# Nanobody edits against a bacterial PaaI family thioesterase

Target, a PaaI family thioesterase: MSLIPDSELSGYAKLIGYRLMRWEPDFAEIVLDLGPEHHNRGHVAHGGVLATLIDTACGFAGCWAPPGESRAAVTLSMTTQFLAPAKSGRLIATGRRVGGGRGVFFATAEIRDADGAVVARGEGVFRYRDSSNRP

Starting nanobody, numbered sequentially along the chain: QVQLVESGGGLVQAGGSLRLSCAASGFTSLIGNMYWYRQAPGKEREWVAAIALGSGSTRYADSVKGRFTISRDNAKNTVYLQMNSLKPEDTAVYYCNVRIPDWSGDSPHYWGQGTQVTVSA

Predicted complex (target, then binder):
């Protein structure tokens, strides 16, 4: 069950169709059910869709915050290795914060298909935003 | 519209108990984390307790640990704060709060109106 209700999704999350399923300290799980709208002209998932999942899984993983705190970030740099084509079914991206400090964090992510085969891997460097914004 | 409504506050003698409720509407289910905060007269609002609705894990401020218990009823979209062994220093307006998960921008926060708890000596 998705952790973010549809009414609160960003426009990009709605457009691509990915959903946050787990969010824990230094960890996130994102899912996407592939459809024709995600395909390139070769009828497999567009590399940009896979890169979106790597970016999003990494970002959430580094921005989990305990109660009373808030963290947000921007991507500074990321890489993605495309290891196998994916045509249909559910993709599962898992992200992990693997290092960093107060200003910058490092994360890795991996995308697997429903059979557990690795479709893509990646990593990124992210800069924490000022989290002083309050309602 | 996301709305949070607290209830269950009142006047109680020291050593007594109260149970606060926070009813949420505007969601089809409670998602993310729910929080209780309190604000005593002349003081800043402080965090009291939290529950992660997905995992059910809980956290407490040191000042209330062992005395307060946060719990949830996802079917009713309601979170509770059971307050035992109350002390005069627990006197405050208690607020519930929900934060929508996000990483790349501002995370919206929703606050209730608050419920008054007064603990007399």
């Amino acid at each position: 069950m998705s952790l973010i209700p549809d009414s609160e999704l960003s426009g990009y999350a709605k457009l691509i169709g990915y959903r946050l399923m787990r969010w824990e300290p230094d960890f996130a799980e994102i899912v996407l059910d592939l459809g024709p709208e995600h395909h390139n002209r070769g009828h497999v998932a567009h590399g940009g869709v896979l890169a979106t999942l790597i970016d999003t899984a990494c970002g959430f993983a580094g921005c989990w915050a305990p109660p009373g705190e808030s963290r947000a970030a921007v991507t500074l740099s990321m890489t993605t290795q495309f290891l196998a084509p994916a045509k249909s079914g559910r993709l599962i991206a898992t992200g992990r914060r693997v290092g960093g400090g107060r200003g910058v964090f490092f994360a890795t992510a991996e995308i697997r298909d429903a059979d557990g085969a690795v479709v893509a891997r990646g990593e990124g460097v992210f800069r924490y935003r000022d989290s002083s914004n309050r309602p | 519209q996301v709305q949070l409504v607290e209830s269950g506050g009142g006047l109680v003698q020291a050593g007594g108990s109260l149970r606060l409720s926070c009813a949420a509407s505007g969601f089809t289910s409670l998602i993310g984390n729910m929080y209780w905060y309190r604000q005593a007269p002349g003081k800043e609002r402080e965090w009291v307790a939290a529950i992660a609705l997905g995992s059910g894990s809980t956290r407490y401020a040191d000042s209330v640990k062992g005395r307060f218990t946060i719990s949830r009823d996802n079917a009713k979209n309601t979170v509770y704060l059971q307050m035992n062994s109350l002390k005069p220093e627990d006197t405050a307006v208690y607020y519930c709060n929900v934060r929508i998960p996000d990483w790349s921008g501002d995370s919206p926060h929703y606050w209730g109106q608050g419920t008054q708890v007064t603990v007399s000596a």

All structures and binding outcomes here are predictions, with no measurements behind them.

## Trial 1: I31M and H109K

In the binder, CDR1 Ile31 lay against target Leu3 and Pro5, while CDR3 His109 had no steady contact. As a result of these edits, predicted affinity was neither gained nor lost, and the starting sequence remained the working design.

Met31 only grazed Leu3, Lys109 sat near the like-charged target Arg134, and binder Ser104 lost its hydrogen bond to target Arg129. These changes looked unfavorable but carried no evident cost.

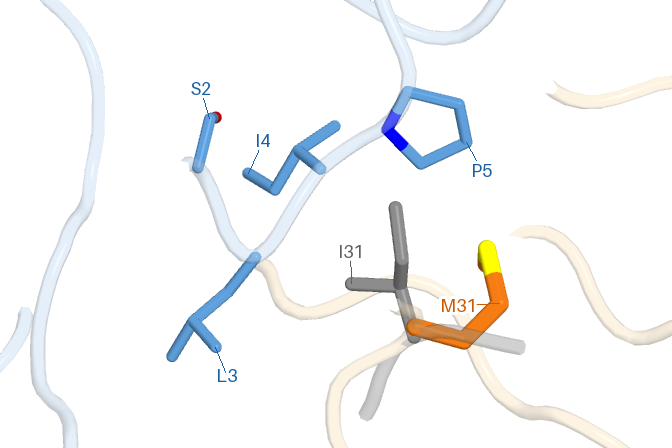
I31M beside target Leu3 and Pro5, with the old side chain gray, the new one orange and target residues blue. Dashes in these pictures mark polar contacts in a single prediction; the text goes by what most predictions agree on, which may be fewer bonds.

## Trial 2: I31F and D106H

Ile31, on target Leu3 and Pro5, was replaced again, along with CDR3 Asp106, which brushed target Asn133. This variant was predicted to bind better and became the working design.

Phe31 kept both contacts, and His106 had no steady partner. An aromatic ring may cover this nonpolar patch more fully, although removing the aspartate's charge could also have contributed.

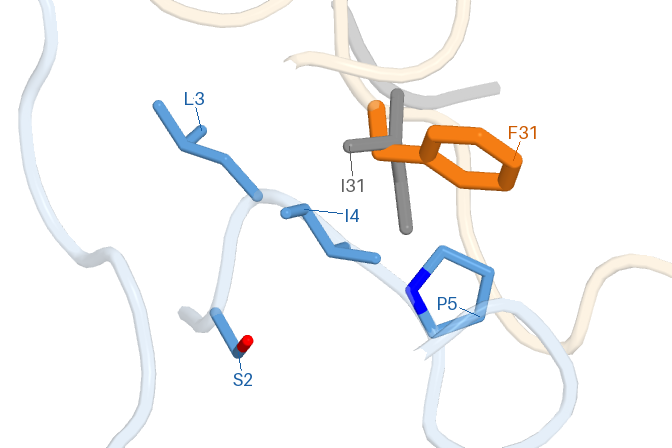
I31F beside target Leu3, Ile4 and Pro5.

## Trial 3: G26K and W103Y

CDR1 Gly26 lightly touched target Ser7. CDR3 Trp103 nestled against target Asp55, Gly59, Phe60, Cys63, Ala73 and Phe126, with a backbone-to-backbone hydrogen bond to Ala73. For these edits, binding was expected to hold, and neither was kept.

Lys26 found no lasting contact. Tyr103 no longer reached Asp55 or Phe126 but retained the backbone bond and the packing on Gly59, Phe60 and Cys63, which apparently sufficed here.

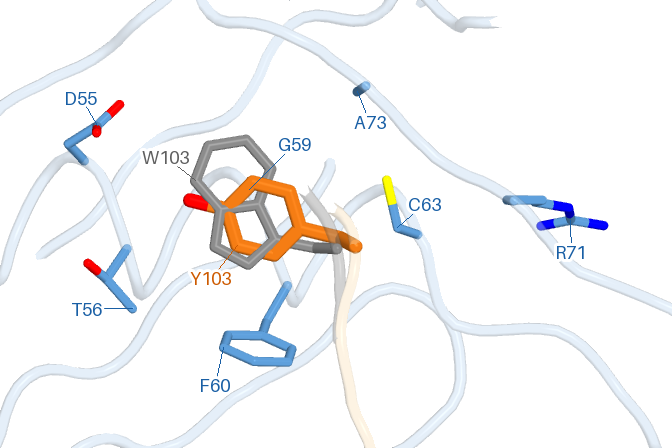
W103Y among target Asp55, Gly59, Phe60, Cys63 and Ala73.

## Trial 4: G54S and I100V

CDR2 Gly54 had no steady contact, and CDR3 Ile100 rested on target Glu8. With these edits, predicted binding improved, and both were carried forward.

Val100 stayed on Glu8, Ser54 grazed target Leu3 and Trp23, and binder Arg59 gained a salt bridge to target Glu69. That indirect gain may explain the improvement, but it could not be assigned to either edit.

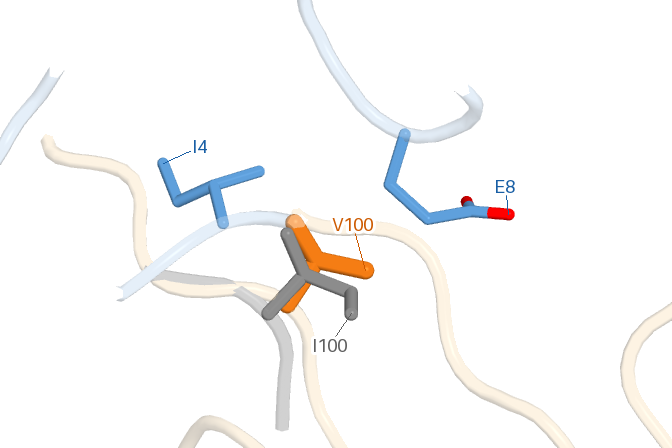
I100V beside target Ile4 and Glu8.

## Trial 5: I51V, R99W and G105R

CDR2 Ile51 brushed target Pro67. In CDR3, Arg99 hydrogen-bonded to target Ser70, and Gly105 skimmed target Ala72. The variant's computed binding was far weaker than that of the working design, and it was discarded.

Val51 lost contact, Trp99 spread over target Gly68 to Ser70, and Arg105 made only glancing contacts. The binder shifted, gaining some packing but losing Arg59's salt bridge and its hydrogen bond to the target Pro67 backbone. The added bulk may have displaced these polar interactions.

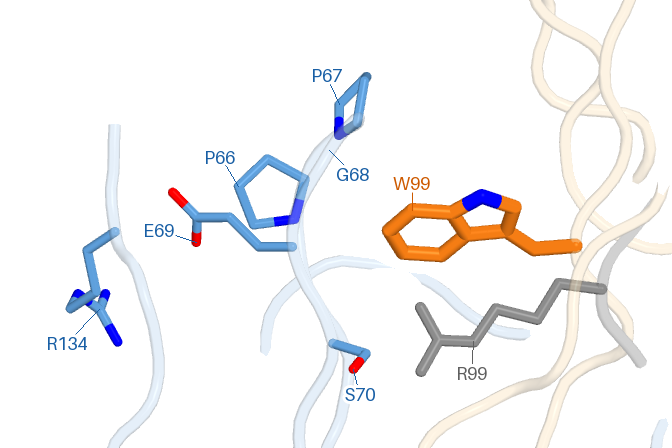
R99W beside the target loop from Pro66 to Ser70.

## Trial 6: P101V and S104G

In CDR3, Pro101 packed against target Ile4 and Trp23, and Ser104 formed a backbone hydrogen bond to target Arg129. Given these edits, the binder was predicted to bind far worse, so neither was retained.

No reliable complex emerged. Removing a proline and adding a glycine both tend to loosen a loop, which may have unsettled the segment carrying binder Trp103.

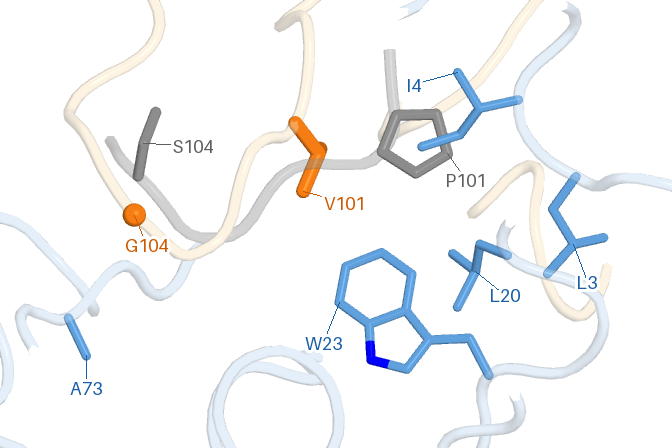
P101V and S104G with target Ile4, Trp23 and Ala73.

## Trial 7: A52Q and T58I

In CDR2, Ala52 made marginal contact with target Pro67, and Thr58 had no steady partner. These edits brought a gain in predicted affinity and entered the working design.

Gln52 packed against target Trp64 and Pro67 and hydrogen-bonded to Trp64 and the Ala65 backbone. Ile58 only brushed Pro67, while binder Ser57 settled onto it. Glutamine's reach and amide group plausibly suited this loop's exposed backbone, though the edit was not tested alone.

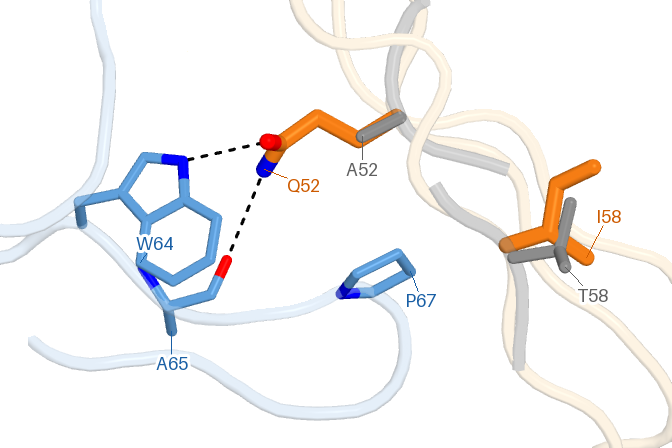
A52Q and T58I beside target Trp64, Ala65 and Pro67.

## Trial 8: V100K and W103Y

Binder Val100 rested on target Glu8, and Trp103 occupied its site around target Phe60 and Ala73. This variant was predicted to bind far worse and was dropped.

Its position on the target could not be modelled with confidence. Because Tyr103 had been tolerated in trial 3, suspicion fell on Lys100 or the combination. A long, charged side chain may fit poorly here despite the nearby glutamate.

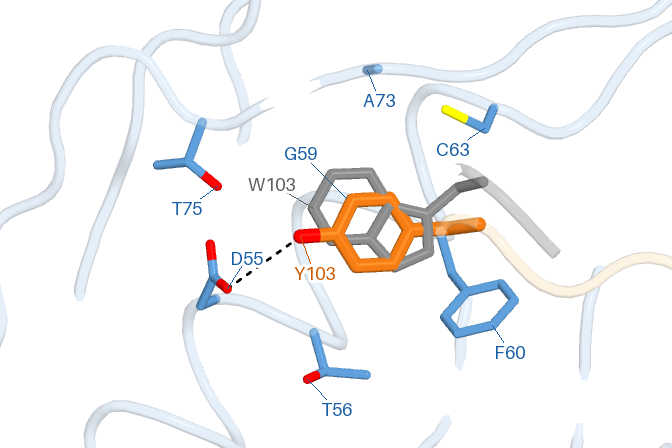
W103Y among target Asp55, Gly59, Phe60, Cys63 and Ala73.

## Trial 9: N33K and S55N

Neither CDR1 Asn33 nor CDR2 Ser55 had a steady target contact. For this pair, binding was expected to fall sharply, and the working design stood.

No dependable binding arrangement was found, and the earlier contacts did not explain why. One possibility is that lysine crowded the nearby target loop around Pro67.

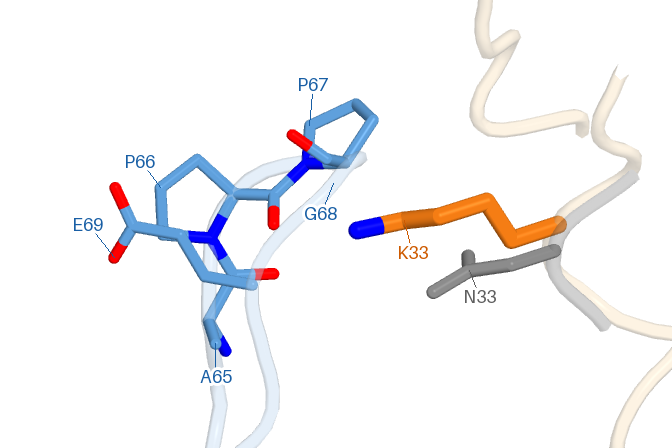
N33K beside target Ala65 to Glu69, with the variant laid onto the earlier design's pose.

## Trial 10: Y35K, S55N and D102G

CDR1 Tyr35 lay on target Pro135, CDR2 Ser55 had no steady partner, and CDR3 Asp102 grazed target Trp23, Phe60 and Arg71. Predicted binding improved, and all three edits were adopted.

Lys35 packed on target Gly68 and Asn55 on target Trp64, while Gly102 made only light contacts. Binder Asn33 now lay against target Pro67 and gained hydrogen bonds to the Pro66 and Gly68 backbone, although Gln52 lost its bond to Trp64. Closer seating of this loop, or removal of a charge beside aromatic residues, may have helped. The acceptance of Asn55 also pointed to Lys33 as the likelier problem in trial 9.

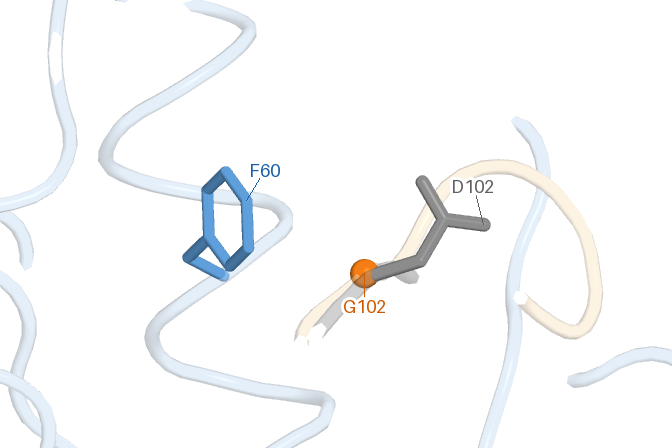
D102G beside target Phe60.

## Trial 11: N33K and H106D

Binder Asn33 now hydrogen-bonded to the backbone of target Pro66, Gly68 and Glu69 and packed on Pro67. Binder His106 rested on target Ser131. The variant's computed binding was far weaker than that of the working design, and it was rejected.

As in trial 9, a variant containing Lys33 could not be placed reliably. Lysine probably cannot substitute for a compact amide against this loop, though restoring Asp106 may have added to the loss.

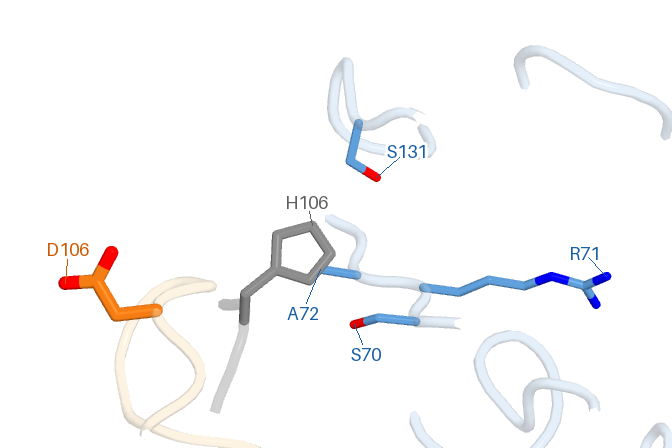
H106D near target Ser70 to Ala72 and Ser131, with the variant laid onto the earlier design's pose.

## Trial 12: F31Y and S54T

Binder Phe31 lay on target Pro5. Binder Ser54 packed against target Trp23 and hydrogen-bonded to its backbone and to target Trp64. Given these edits, the binder was expected to bind far worse, and both were set aside.

Tyr31 contacted target Leu3 and Pro5, but Thr54 packed only on Leu3, without either hydrogen bond. Binder Asn33 also lost much of its hold on the target loop. Threonine's extra methyl group may have prevented serine's close fit, although an effect of Tyr31 could not be excluded.

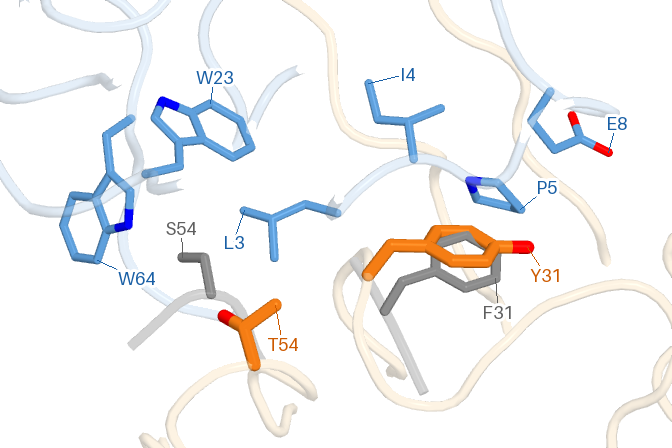
S54T and F31Y with target Leu3, Pro5, Trp23 and Trp64.

## Trial 13: S54Y, R59I and G105A

Binder Ser54 bridged target Trp23 and Trp64, and Gly105 skimmed target Ala72. Binder Arg59 packed on target Pro67, hydrogen-bonded to its backbone and paired with Glu69. Much predicted affinity was lost with these edits, and none was kept.

Tyr54 lay against target Glu24, Pro25 and Trp64, Ile59 kept only the Pro67 packing, and Ala105 made slight contacts. Binder Asn33 again loosened. Added nonpolar contact apparently did not compensate for the missing hydrogen bonds and salt bridge.

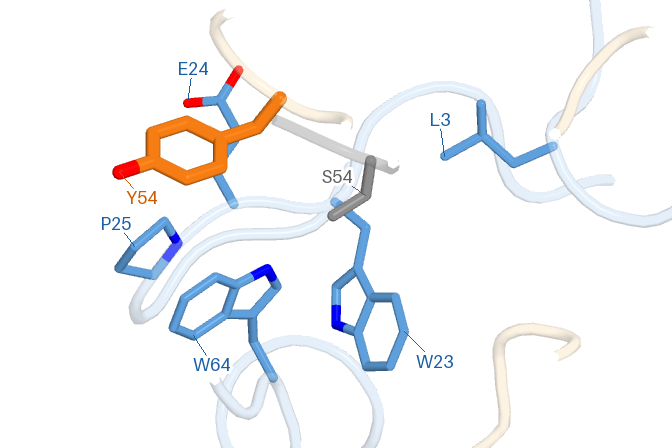
S54Y beside target Trp23, Glu24, Pro25 and Trp64.

## Trial 14: K35R, S57Y and R59Y

Binder Lys35 rested on target Gly68 and Ser57 on target Pro67, while Arg59 held Pro67 and Glu69. This variant was predicted to bind far worse and was not retained.

Arg35 only grazed the loop, Tyr57 had no steady contact, and Tyr59 packed on Pro67 without arginine's polar bonds. Binder Asn33 lost two hydrogen bonds. As in trial 13, weakening the polar network around this loop was a likely cause.

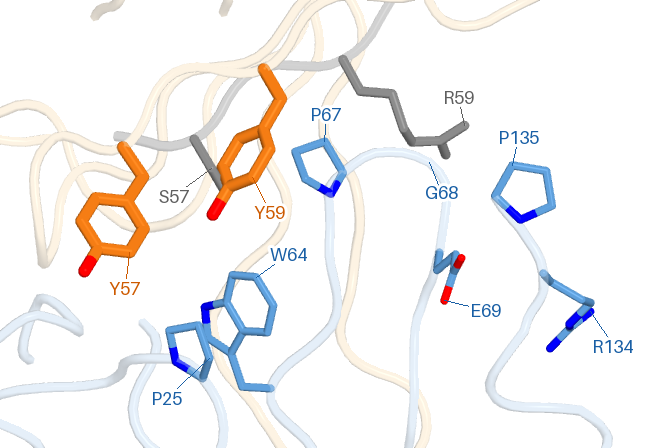
R59Y and S57Y near target Trp64, Pro67, Gly68 and Glu69.

## Trial 15: T28K, H106L and P108N

CDR1 Thr28 had no steady contact. In CDR3, His106 lay on target Ser131, and Pro108 brushed target Glu8. For these edits, binding was expected to fall steeply, and the working design was unchanged.

The modelling gave no trustworthy complex, which so few original contacts hardly explained. Losing Pro108 may have altered the shape of CDR3.

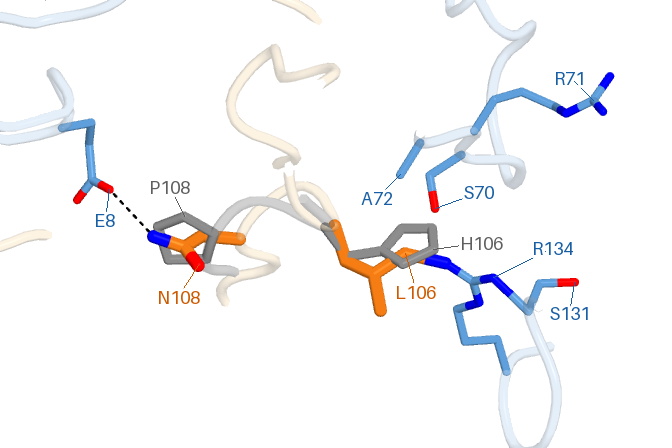
H106L and P108N with target Glu8, Ser70 to Ala72 and Ser131.

## Final design and target preferences

The best design, from trial 10, carried I31F, Y35K, A52Q, G54S, S55N, T58I, I100V, D102G and D106H. It was predicted to bind far better than the starting nanobody, with a confidently modelled interface.

Final sequence: QVQLVESGGGLVQAGGSLRLSCAASGFTSLFGNMKWYRQAPGKEREWVAAIQLSNGSIRYADSVKGRFTISRDNAKNTVYLQMNSLKPEDTAVYYCNVRVPGWSGHSPHYWGQGTQVTVSA

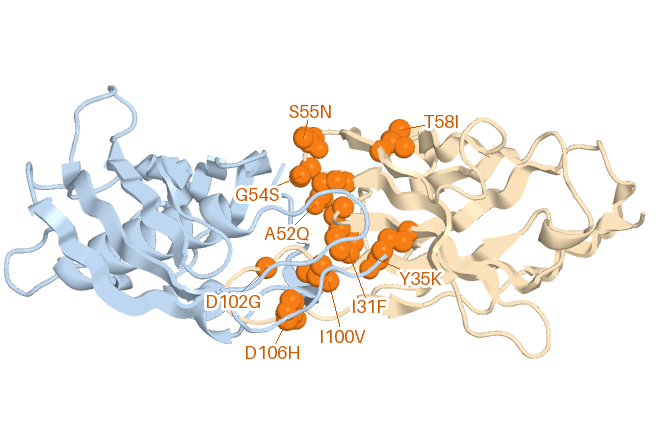
The final complex, with the target pale blue, the binder pale orange and side chains that differ from the start as orange spheres.

The predictions favor an aromatic residue at binder position 103, against target Gly59, Phe60 and Cys63 and backbone-bonded to Ala73. Tryptophan reached furthest, while tyrosine was tolerated in one of two variants. Near the target's N-terminus, they favor nonpolar side chains: Phe27 and Phe31 on Pro5, Val100 on Glu8, and Pro101 on Ile4 and Trp23.

Along target Trp64 to Glu69, the predictions favor polar side chains that reach the backbone, namely binder Asn33, Gln52 and Arg59, the last also pairing with Glu69. A small hydroxyl at binder position 54 suits target Trp23 and Trp64.

They argue against lysine at binder position 33 or 100, larger residues at 54, replacing Arg59, added bulk at 99 and 105, and removing the CDR3 prolines. Because every trial combined edits, these preferences remain inferences about individual positions.